# Nanobody variants against a PaaI family thioesterase

The target is a PaaI family thioesterase from Sphingomonadales.

Target sequence: MAWDLADPDRYNAFLGPLLVRVDDGVARVRMTPEHKHSNLGDNVHGGALLGFMDVALFAAARAFGSLGAGRAVTLDLSSQFIAGGKVGEPLEARIELLRETGRMLFLRGLIVQDSIGTVASFSGTLRKSSGAAG

Starting nanobody, numbered sequentially along its chain: QVQLVESGGGLVQPGGSLRLSCAASGFTDPWLADTWVRQAPGKGPEWIAVIYGDRPRPRTDSTKGRFTISRDNAKNTLYLQMTSLKPEDTALYYCAKAVFRGGEFQILYRGPGTQVTVSS

Predicted structure:
């Protein structure tokens, strides 16, 4: 019996398992980067950080209850890379919902690591896809 | 090792109520999502509801407003309160600990399930 619906061959599975919780209105999304997510300097690759931001925005939107069972697409993602991320330690995205309209979500977040502090800042806009719930 | 054991299932008439319990033992990661999933005969699994930290969320419209997920952290126990039960709610109900992977939930731990049968 299949216990998840994820296709392991799709890009989002590349990031590994994500931990998601909402505390005091802030979504906290964690991944633990592995060697495959590193750059030539053995820090977390900028592309892996961007991929994490994109998936984390979606995970946060779902955890906020903004999507129900529906889907969303990323319309924009803007980021600043602030410090090198360390492989082997959890990256935590802390995401706030700034505004929700009928079809749009406006979000911002920080990526942090305990040993580093702030690794990146970002903002993004998601467009809700049409579905029965909304 | 995490172990999950469901209880509270049984035979109930349409319109009735049941409260399912899921006792967790072993060391549990508070970051894992708590969820209820059901599987009816001949059908694929259906995610009923999830708790993200302090935020319970329904996952499907078919049980919205009738089923409520909750958790008692002191007892390390997850609940599913079911009301207004219908024959189509007949299924094996599992609690699970899950992570988000590939855009969907991936179950890491689950119990053996408890049978709910709604019969008129």
């Amino acid at each position: 019996m299949a216990w998840d619906l994820a296709d392991p061959d799709r890009y989002n599975a590349f990031l590994g398992p994500l931990l998601v919780r909402v505390d005091d209105g802030v979504a906290r999304v964690r991944m633990t980067p592995e060697h495959k997510h590193s750059n030539l300097g053995d820090n977390v690759h900028g592309g892996a950080l961007l991929g994490f931001m994109d998936v984390a925005l979606f995970a946060a939107a779902r955890a906020f209850g903004s999507l129900g069972a529906g889907r969303a697409v990323t319309l924009d993602l803007s980021s600043q890379f602030i410090a090198g991320g360390k492989v082997g330690e959890p990256l935590e995205a802390r995401i706030e919902l700034l505004r929700e309209t009928g079809r749009m979500l406006f979000l911002r977040g920080l990526i942090v690591q305990d040993s580093i502090g702030t690794v990146a800042s970002f903002s993004g806009t998601l467009r809700k896809s049409s579905g029965a719930a909304g | 090792q995490v172990q999950l054991v469901e209880s509270g299932g049984g035979l109930v008439q349409p319109g009735g109520s049941l409260r399912l319990s899921c006792a967790a033992s072993g060391f549990t990661d508070p970051w894992l999502a708590d969820t209820w999933v059901r599987q009816a005969p001949g059908k694929g699994p259906e995610w009923i509801a999830v708790i993200y930290g302090d935020r319970p969320r329904p996952r499907t419209d078919s049980t919205k407003g009738r089923f409520t997920i909750s958790r008692d952290n002191a007892k390390n126990t997850l609940y599913l309160q079911m009301t207004s039960l219908k024959p189509e709610d007949t299924a094996l109900y599992y609690c699970a600990k899950a992570v988000f992977r590939g855009g969907e939930f991936q179950i890491l731990y689950r119990g053996p399930g408890t049978q709910v049968t709604v019969s008129s």

All structures and binding effects described here are computed predictions, not measurements.

## The CDR2 and CDR3 contacts

Would you keep the Tyr52Leu/Arg101Tyr variant or drop it? Keep it; predicted binding improves greatly, and it becomes the parent sequence, on which further substitutions are made. In CDR3, Arg101 lies against target Gly16 and Pro17. Tyr101 retains those contacts, extends to target Ala6, Asn12 and Ala13, and hydrogen-bonds to the Ala13 backbone. In CDR2, Leu52 keeps the backbone hydrogen bond with target Val22 and the contact with Ala63, but loses Val20. The broader fit of the ring at 101 plausibly drives the gain, although the pair does not isolate it.

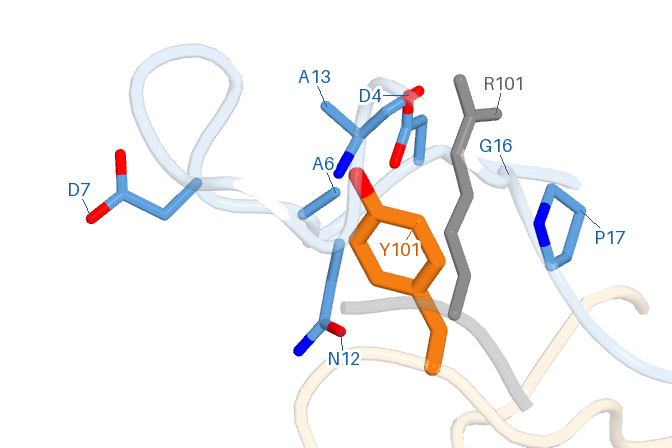
Arg101Tyr, with the old side chain in gray, the new one in orange and target residues, including Asn12, Ala13 and Pro17, in blue. Here and below, any dashes link polar atoms that lie close in one sampled model; the text follows the consensus of the predictions, so the two can differ.

Weaker or stronger: the binder with Leu52Gln/Arg57Asp? Much weaker, by prediction, so the parent sequence stays. In the parent, Leu52 rests on target Ala63, and Arg57 hydrogen-bonds to that residue's backbone. The variant cannot be placed reliably on the target, so its contacts are unknown. Glutamine may suit this nonpolar spot poorly, and aspartate cannot donate a side-chain hydrogen bond as arginine does.

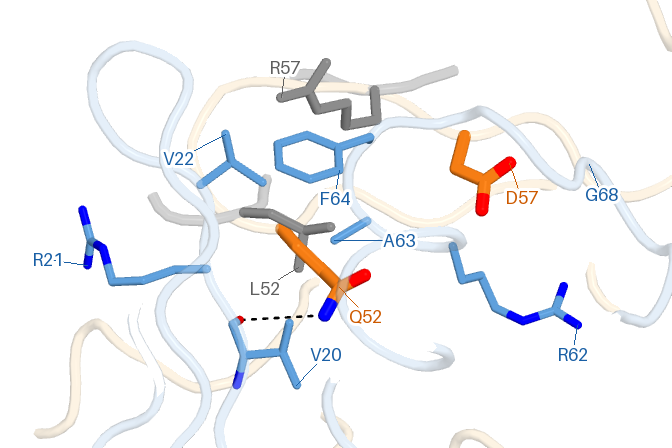
Leu52Gln/Arg57Asp, shown with target Val20, Val22, Ala63 and Phe64.

Is Arg57Val/Leu108Ala harmful or helpful? Helpful, the prediction suggests, and both substitutions carry forward. Val57 gives up the hydrogen bond to target Ala63 and only grazes Arg62, Ala63 and Gly65. Binder position 108, in CDR3, has little contact before or after. Meanwhile, binder Arg55 gains contact with target Val22 and a hydrogen bond to the Phe64 backbone, though binder Tyr101 loses its bond to target Ala13. The benefit may come indirectly, from CDR2 settling differently.

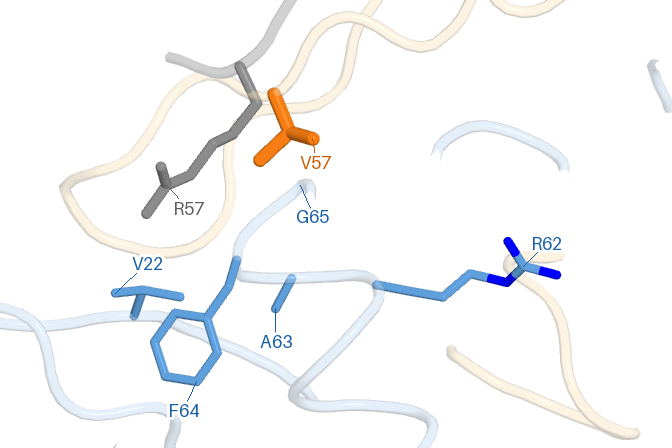
Arg57Val beside target Arg62, Ala63 and Gly65.

## The target strand around Arg21 and its surroundings

How should Trp31Gly/Arg55Val be ranked against the parent sequence? Below it in predicted binding, so it is dropped. Trp31 in CDR1 spreads across target Leu19, Arg21, Arg28, Arg30 and Glu92, a strand surface whose arginines suit a broad aromatic ring. Glycine leaves only glancing contact there. In CDR2, Val55 still meets target Val22 but lacks the hydrogen bond to the Phe64 backbone. Either loss could matter, and a new salt bridge between binder Asp29 and target Arg30 apparently does not compensate.

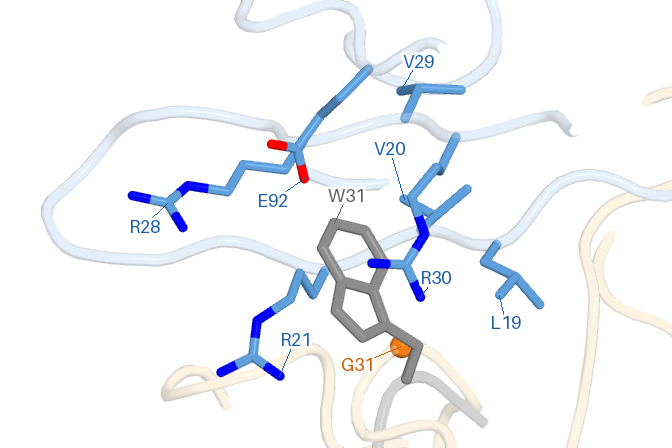
Trp31Gly facing target Leu19, Arg21, Arg28, Arg30 and Glu92.

Does Gly53Gln/Gly103Ser raise, lower or preserve binding? It lowers predicted binding sharply, and the parent sequence stands. Binder Gly53 brushes target Arg21, Val22 and Asp23, while binder Gly103 lies close to target Asn12, Phe58 and Arg62. No trustworthy bound arrangement emerges for the variant. Glycine fits tight spaces and allows unusual backbone angles, so one or both loops may depend on it.

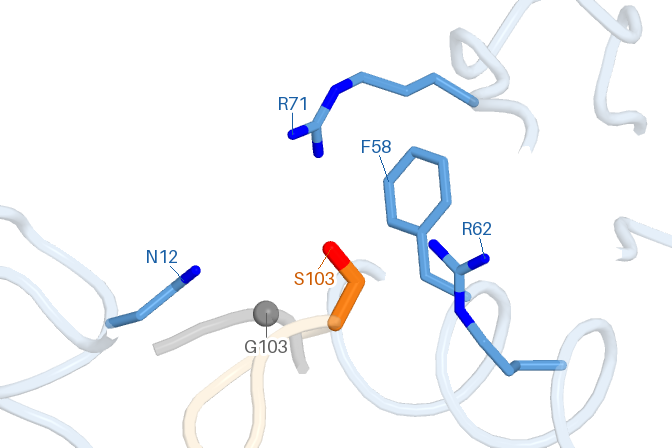
Gly103Ser, shown with target Asn12, Phe58, Arg62 and Arg71.

Is Leu52Tyr likely to make the binder stickier toward the target? Yes, it is predicted to be stickier, and this return to the starting residue joins the parent sequence. Both side chains touch target Arg21 and Ala63, and the backbone pairing with Val22 persists, so the direct contacts do not explain the gain. Tyrosine may fill the space more completely. Because it is the only substitution, the credit belongs to position 52, which also suggests that Tyr101 drove the first variant's improvement.

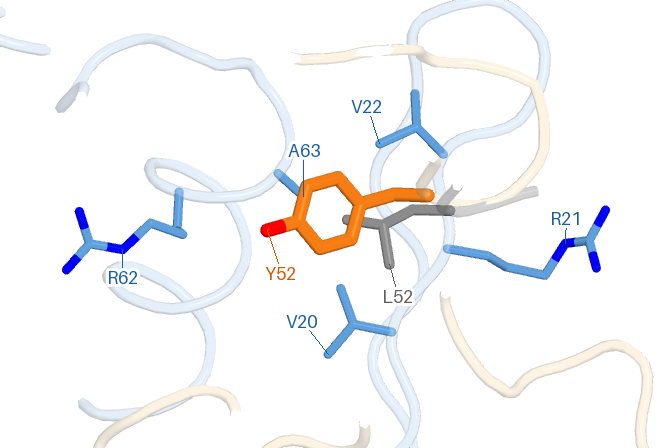
Leu52Tyr among target Val20, Arg21, Val22 and Ala63.

Would you keep the Tyr52Gln/Tyr101Met variant or drop it? Drop it; computed binding suffers badly. Gln52 preserves the backbone pairing with target Val22 and even adds a hydrogen bond to the Val20 backbone. Tyr101 covers target Trp3, Ala6, Ala13, Gly16 and Pro17, whereas Met101 reaches only Ala13 and Pro17. Flexible side chains seem to be poor replacements for these rigid rings, although the cost cannot be divided between the two positions.

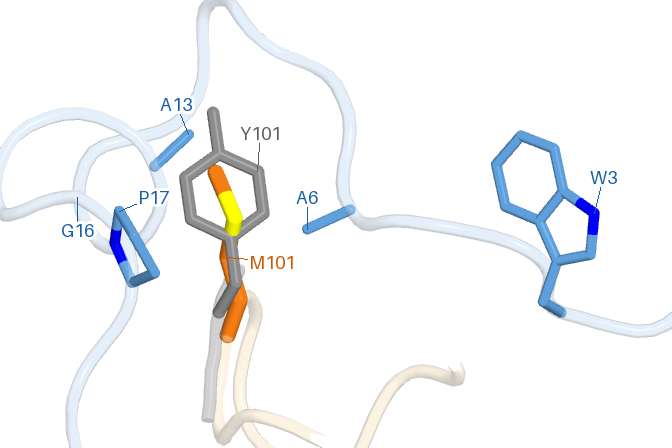
Tyr101Met with target Trp3, Ala6, Ala13, Gly16 and Pro17.

## CDR3, the target's N-terminus and the Arg62 helix

Weaker or stronger: the binder with Phe105Asp/Gln106Arg/Ala108Leu? Stronger, as modelled, and all three enter the parent sequence. Phe105 lies against target Val20 and Arg62, whereas Asp105 meets the positive charge of Arg62 in a salt bridge. Arg106 keeps glutamine's contact with target Leu5, loses Trp3 and adds a hydrogen bond to the Asp4 backbone. The restored Leu108 makes nonpolar contact with target Met1 and Trp3, where alanine scarcely reaches Met1. Any of these changes could contribute.

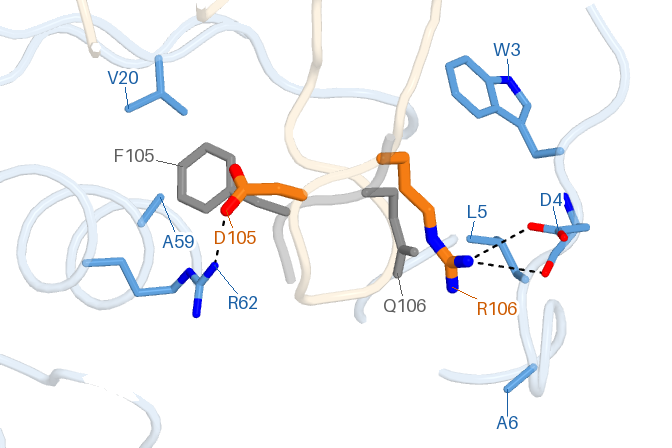
Phe105Asp/Gln106Arg with target Trp3, Asp4, Leu5, Val20 and Arg62.

Is Phe100Val harmful or helpful? Harmful to predicted binding, so Phe100 stays. Both residues form a backbone hydrogen bond with target Leu18 and touch that residue. Phenylalanine also reaches Phe58, Ala59 and Arg62 on the target helix, while valine contacts target Val20 instead. Being hydrophobic seems insufficient here: the side chain probably needs the size to span from strand to helix.

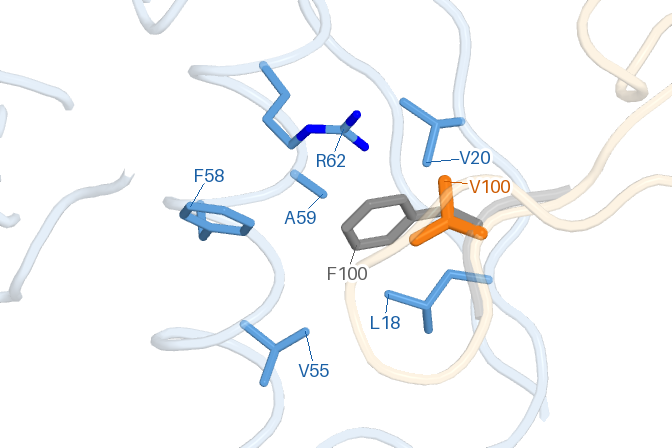
Phe100Val among target Leu18, Val20, Phe58, Ala59 and Arg62.

How should Gly102Phe be ranked against the parent sequence? Below it, according to the prediction, and it is set aside. Gly102 only skims target Leu5, Asn12 and Ala13, while Phe102 lies against target Ala6, Asp7 and Ala13. The added contact does not explain the decline. The CDR3 loop may need glycine's flexibility more than it needs extra surface.

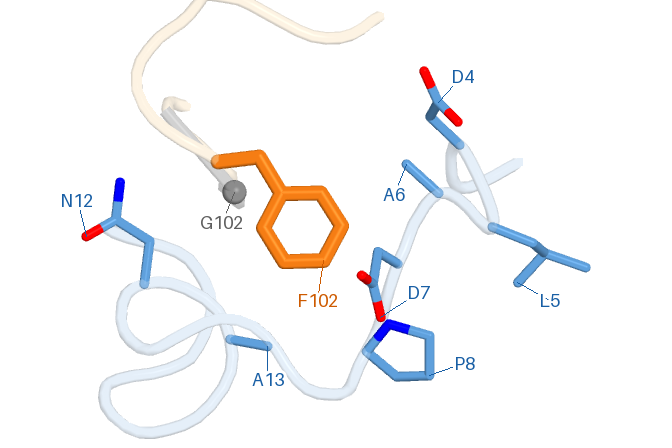
Gly102Phe near target Leu5, Ala6, Asp7, Asn12 and Ala13.

Does Pro30Glu/Ala98Val/Tyr101Arg raise, lower or preserve binding? It lowers computed binding, leaving the parent sequence in place. Glu30 in CDR1 keeps the hydrogen bond from its backbone to target Arg21, and binder position 98 makes no lasting target contact with either residue. Arg101 retains target Gly16 and Pro17 and adds Asp4, but gives up Trp3, Leu5 and Ala13. Losing the tyrosine's coverage is the likeliest cause, though this variant alone cannot establish that.

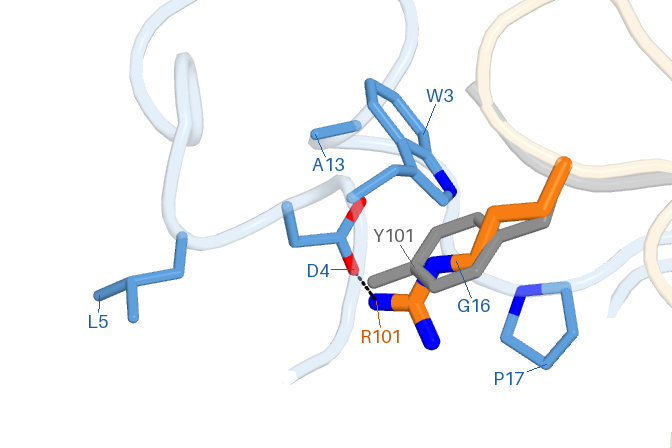
Tyr101Arg with target Trp3, Asp4, Leu5, Ala13, Gly16 and Pro17.

## CDR1 and CDR2 along the strand edge

Is Tyr52Phe/Arg59Tyr likely to make the binder stickier? No, it is predicted to be less sticky, and neither substitution is kept. Phe52 reproduces tyrosine's contacts with target Val20, Arg21, Val22 and Ala63. In CDR2, Tyr59 removes a positive charge from beside target Arg62 and offers that residue packing and a hydrogen bond. These contacts look harmless or favorable and leave the result unexplained. The hydroxyl at 52 may matter, or the ring at 59 may carry a cost of its own.

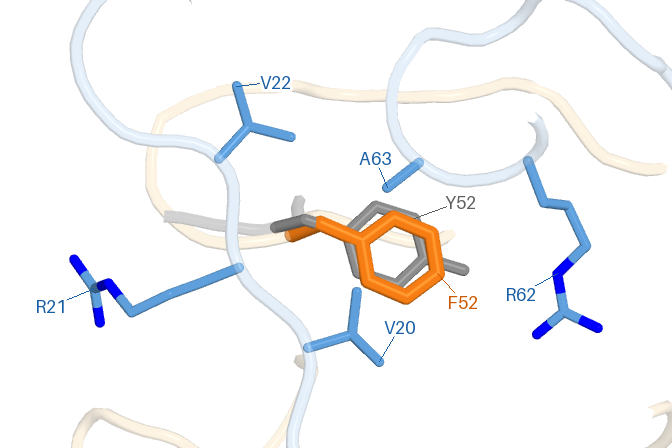
Tyr52Phe beside target Val20, Arg21, Val22 and Ala63.

Would you keep the Gly53Ala/Asp54Glu variant or drop it? Drop it; predicted binding suffers. Ala53 makes firmer contact with target Arg21 than glycine does. Glu54, like aspartate, hydrogen-bonds to the backbones of target Val22 and Asp24 while sitting near the negative charges of Asp23 and Asp24. No lost contact accounts for the decline, but this part of CDR2 may tolerate little added bulk.

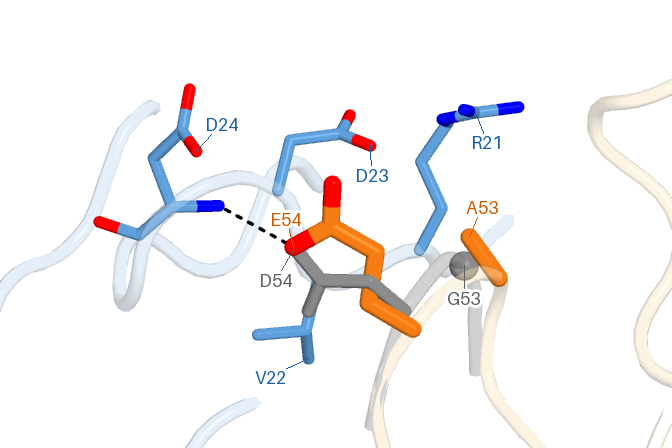
Gly53Ala/Asp54Glu along target Arg21, Val22, Asp23 and Asp24.

Weaker or stronger: the binder with Tyr52Leu/Gly103Phe? Weaker, by prediction, so the parent sequence is retained. Leu52 touches the same target residues as tyrosine, but it is the poorer choice in the earlier direct comparison. In CDR3, Phe103 replaces glycine's faint contacts with packing against target Phe58 and Arg71, and its backbone hydrogen-bonds to Arg62. Binder Phe100 loses target Phe58 at the same time, so the two binder rings may compete for that surface.

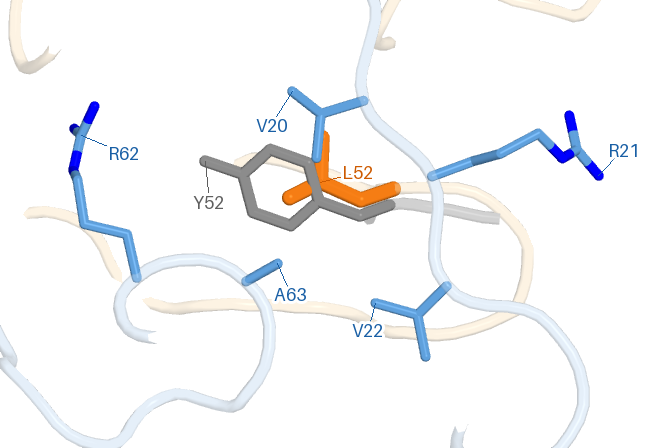
Tyr52Leu with target Val20, Arg21, Val22 and Ala63.

Is Thr28Ile/Pro30Glu/Ala98Val harmful or helpful? Neither, apparently: predicted binding is about the same, and the parent sequence stays. Binder positions 28 and 98 have no persistent target contact before or after. Position 30 bonds to target Arg21 through its backbone, which glutamate supplies as well as proline. Since Pro30Glu/Ala98Val is tolerated here, Tyr101Arg probably explains the loss in the earlier variant that shares this pair.

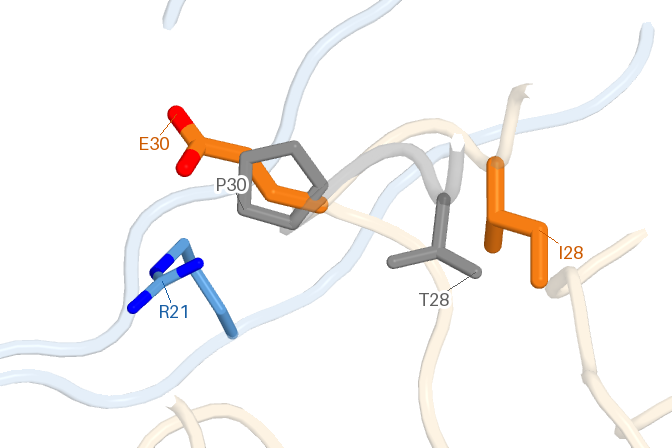
Thr28Ile/Pro30Glu, shown with target Arg21.

How should Pro30Tyr/Gly53Leu/Val57Asn be ranked against the parent sequence? Far below it in predicted binding, so it is discarded. Tyr30 loses the hydrogen bond to target Arg21, and Leu53, despite its size, still only brushes the target strand. Asn57 trades contact with target Gly65 for a hydrogen bond to the Arg62 backbone. Elsewhere, binder Tyr52 loses its backbone pairing with target Val22, and binder Trp31 loses target Glu92. The loops appear to shift off the strand, perhaps because of bulk at 53, though no substitution is isolated.

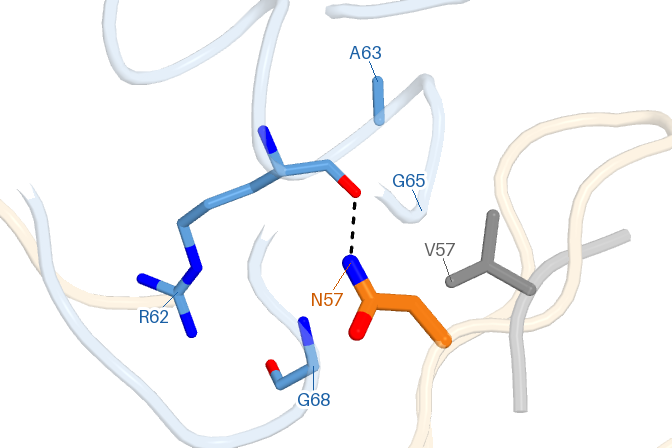
Val57Asn near target Arg62, Ala63, Gly65 and Gly68.

## The whole interface

The best design is the parent sequence produced by Phe105Asp/Gln106Arg/Ala108Leu. It differs from the start by Arg57Val/Arg101Tyr/Phe105Asp/Gln106Arg and is predicted to bind far better, with a confidently modelled interface.

Final sequence: QVQLVESGGGLVQPGGSLRLSCAASGFTDPWLADTWVRQAPGKGPEWIAVIYGDRPVPRTDSTKGRFTISRDNAKNTLYLQMTSLKPEDTALYYCAKAVFYGGEDRILYRGPGTQVTVSS

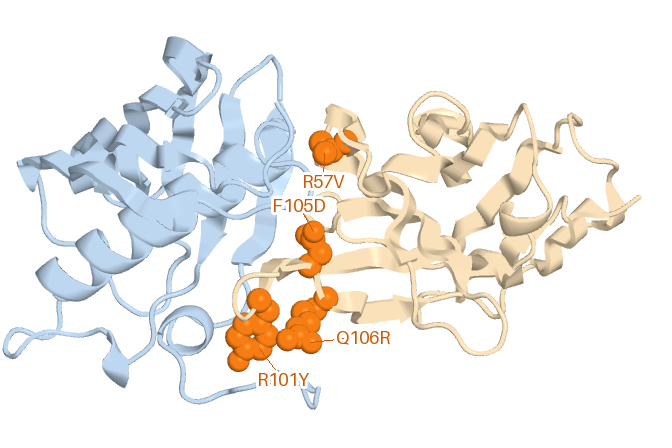
The final complex, with the target in pale blue, the binder in pale orange and side chains that differ from the start as orange spheres.

The predictions favor a binder built around aromatic side chains: Trp31 on the target's arginine-rich strands, Tyr52 and Phe100 between strand and helix, and Tyr101 across target Ala13, Gly16 and Pro17. Backbone hydrogen bonds support them, joining binder positions 52 and 54 to target Val22 and position 100 to target Leu18. Binder Asp105 opposite target Arg62 is favored as a set with Arg106 and a nonpolar Leu108 along the target's N-terminus. Support for binder Arg55 and Val57 also comes only from combined substitutions.

The predictions argue against shrinking or replacing the aromatic residues, and against enlarging binder Gly53, Gly102 or Gly103, although only Gly102 is tested alone. Binder positions 28 and 98 appear tolerant, as does 30 while its backbone bond survives. An extra contact is not enough reason to keep a substitution, since several variants gain one and still lose predicted binding.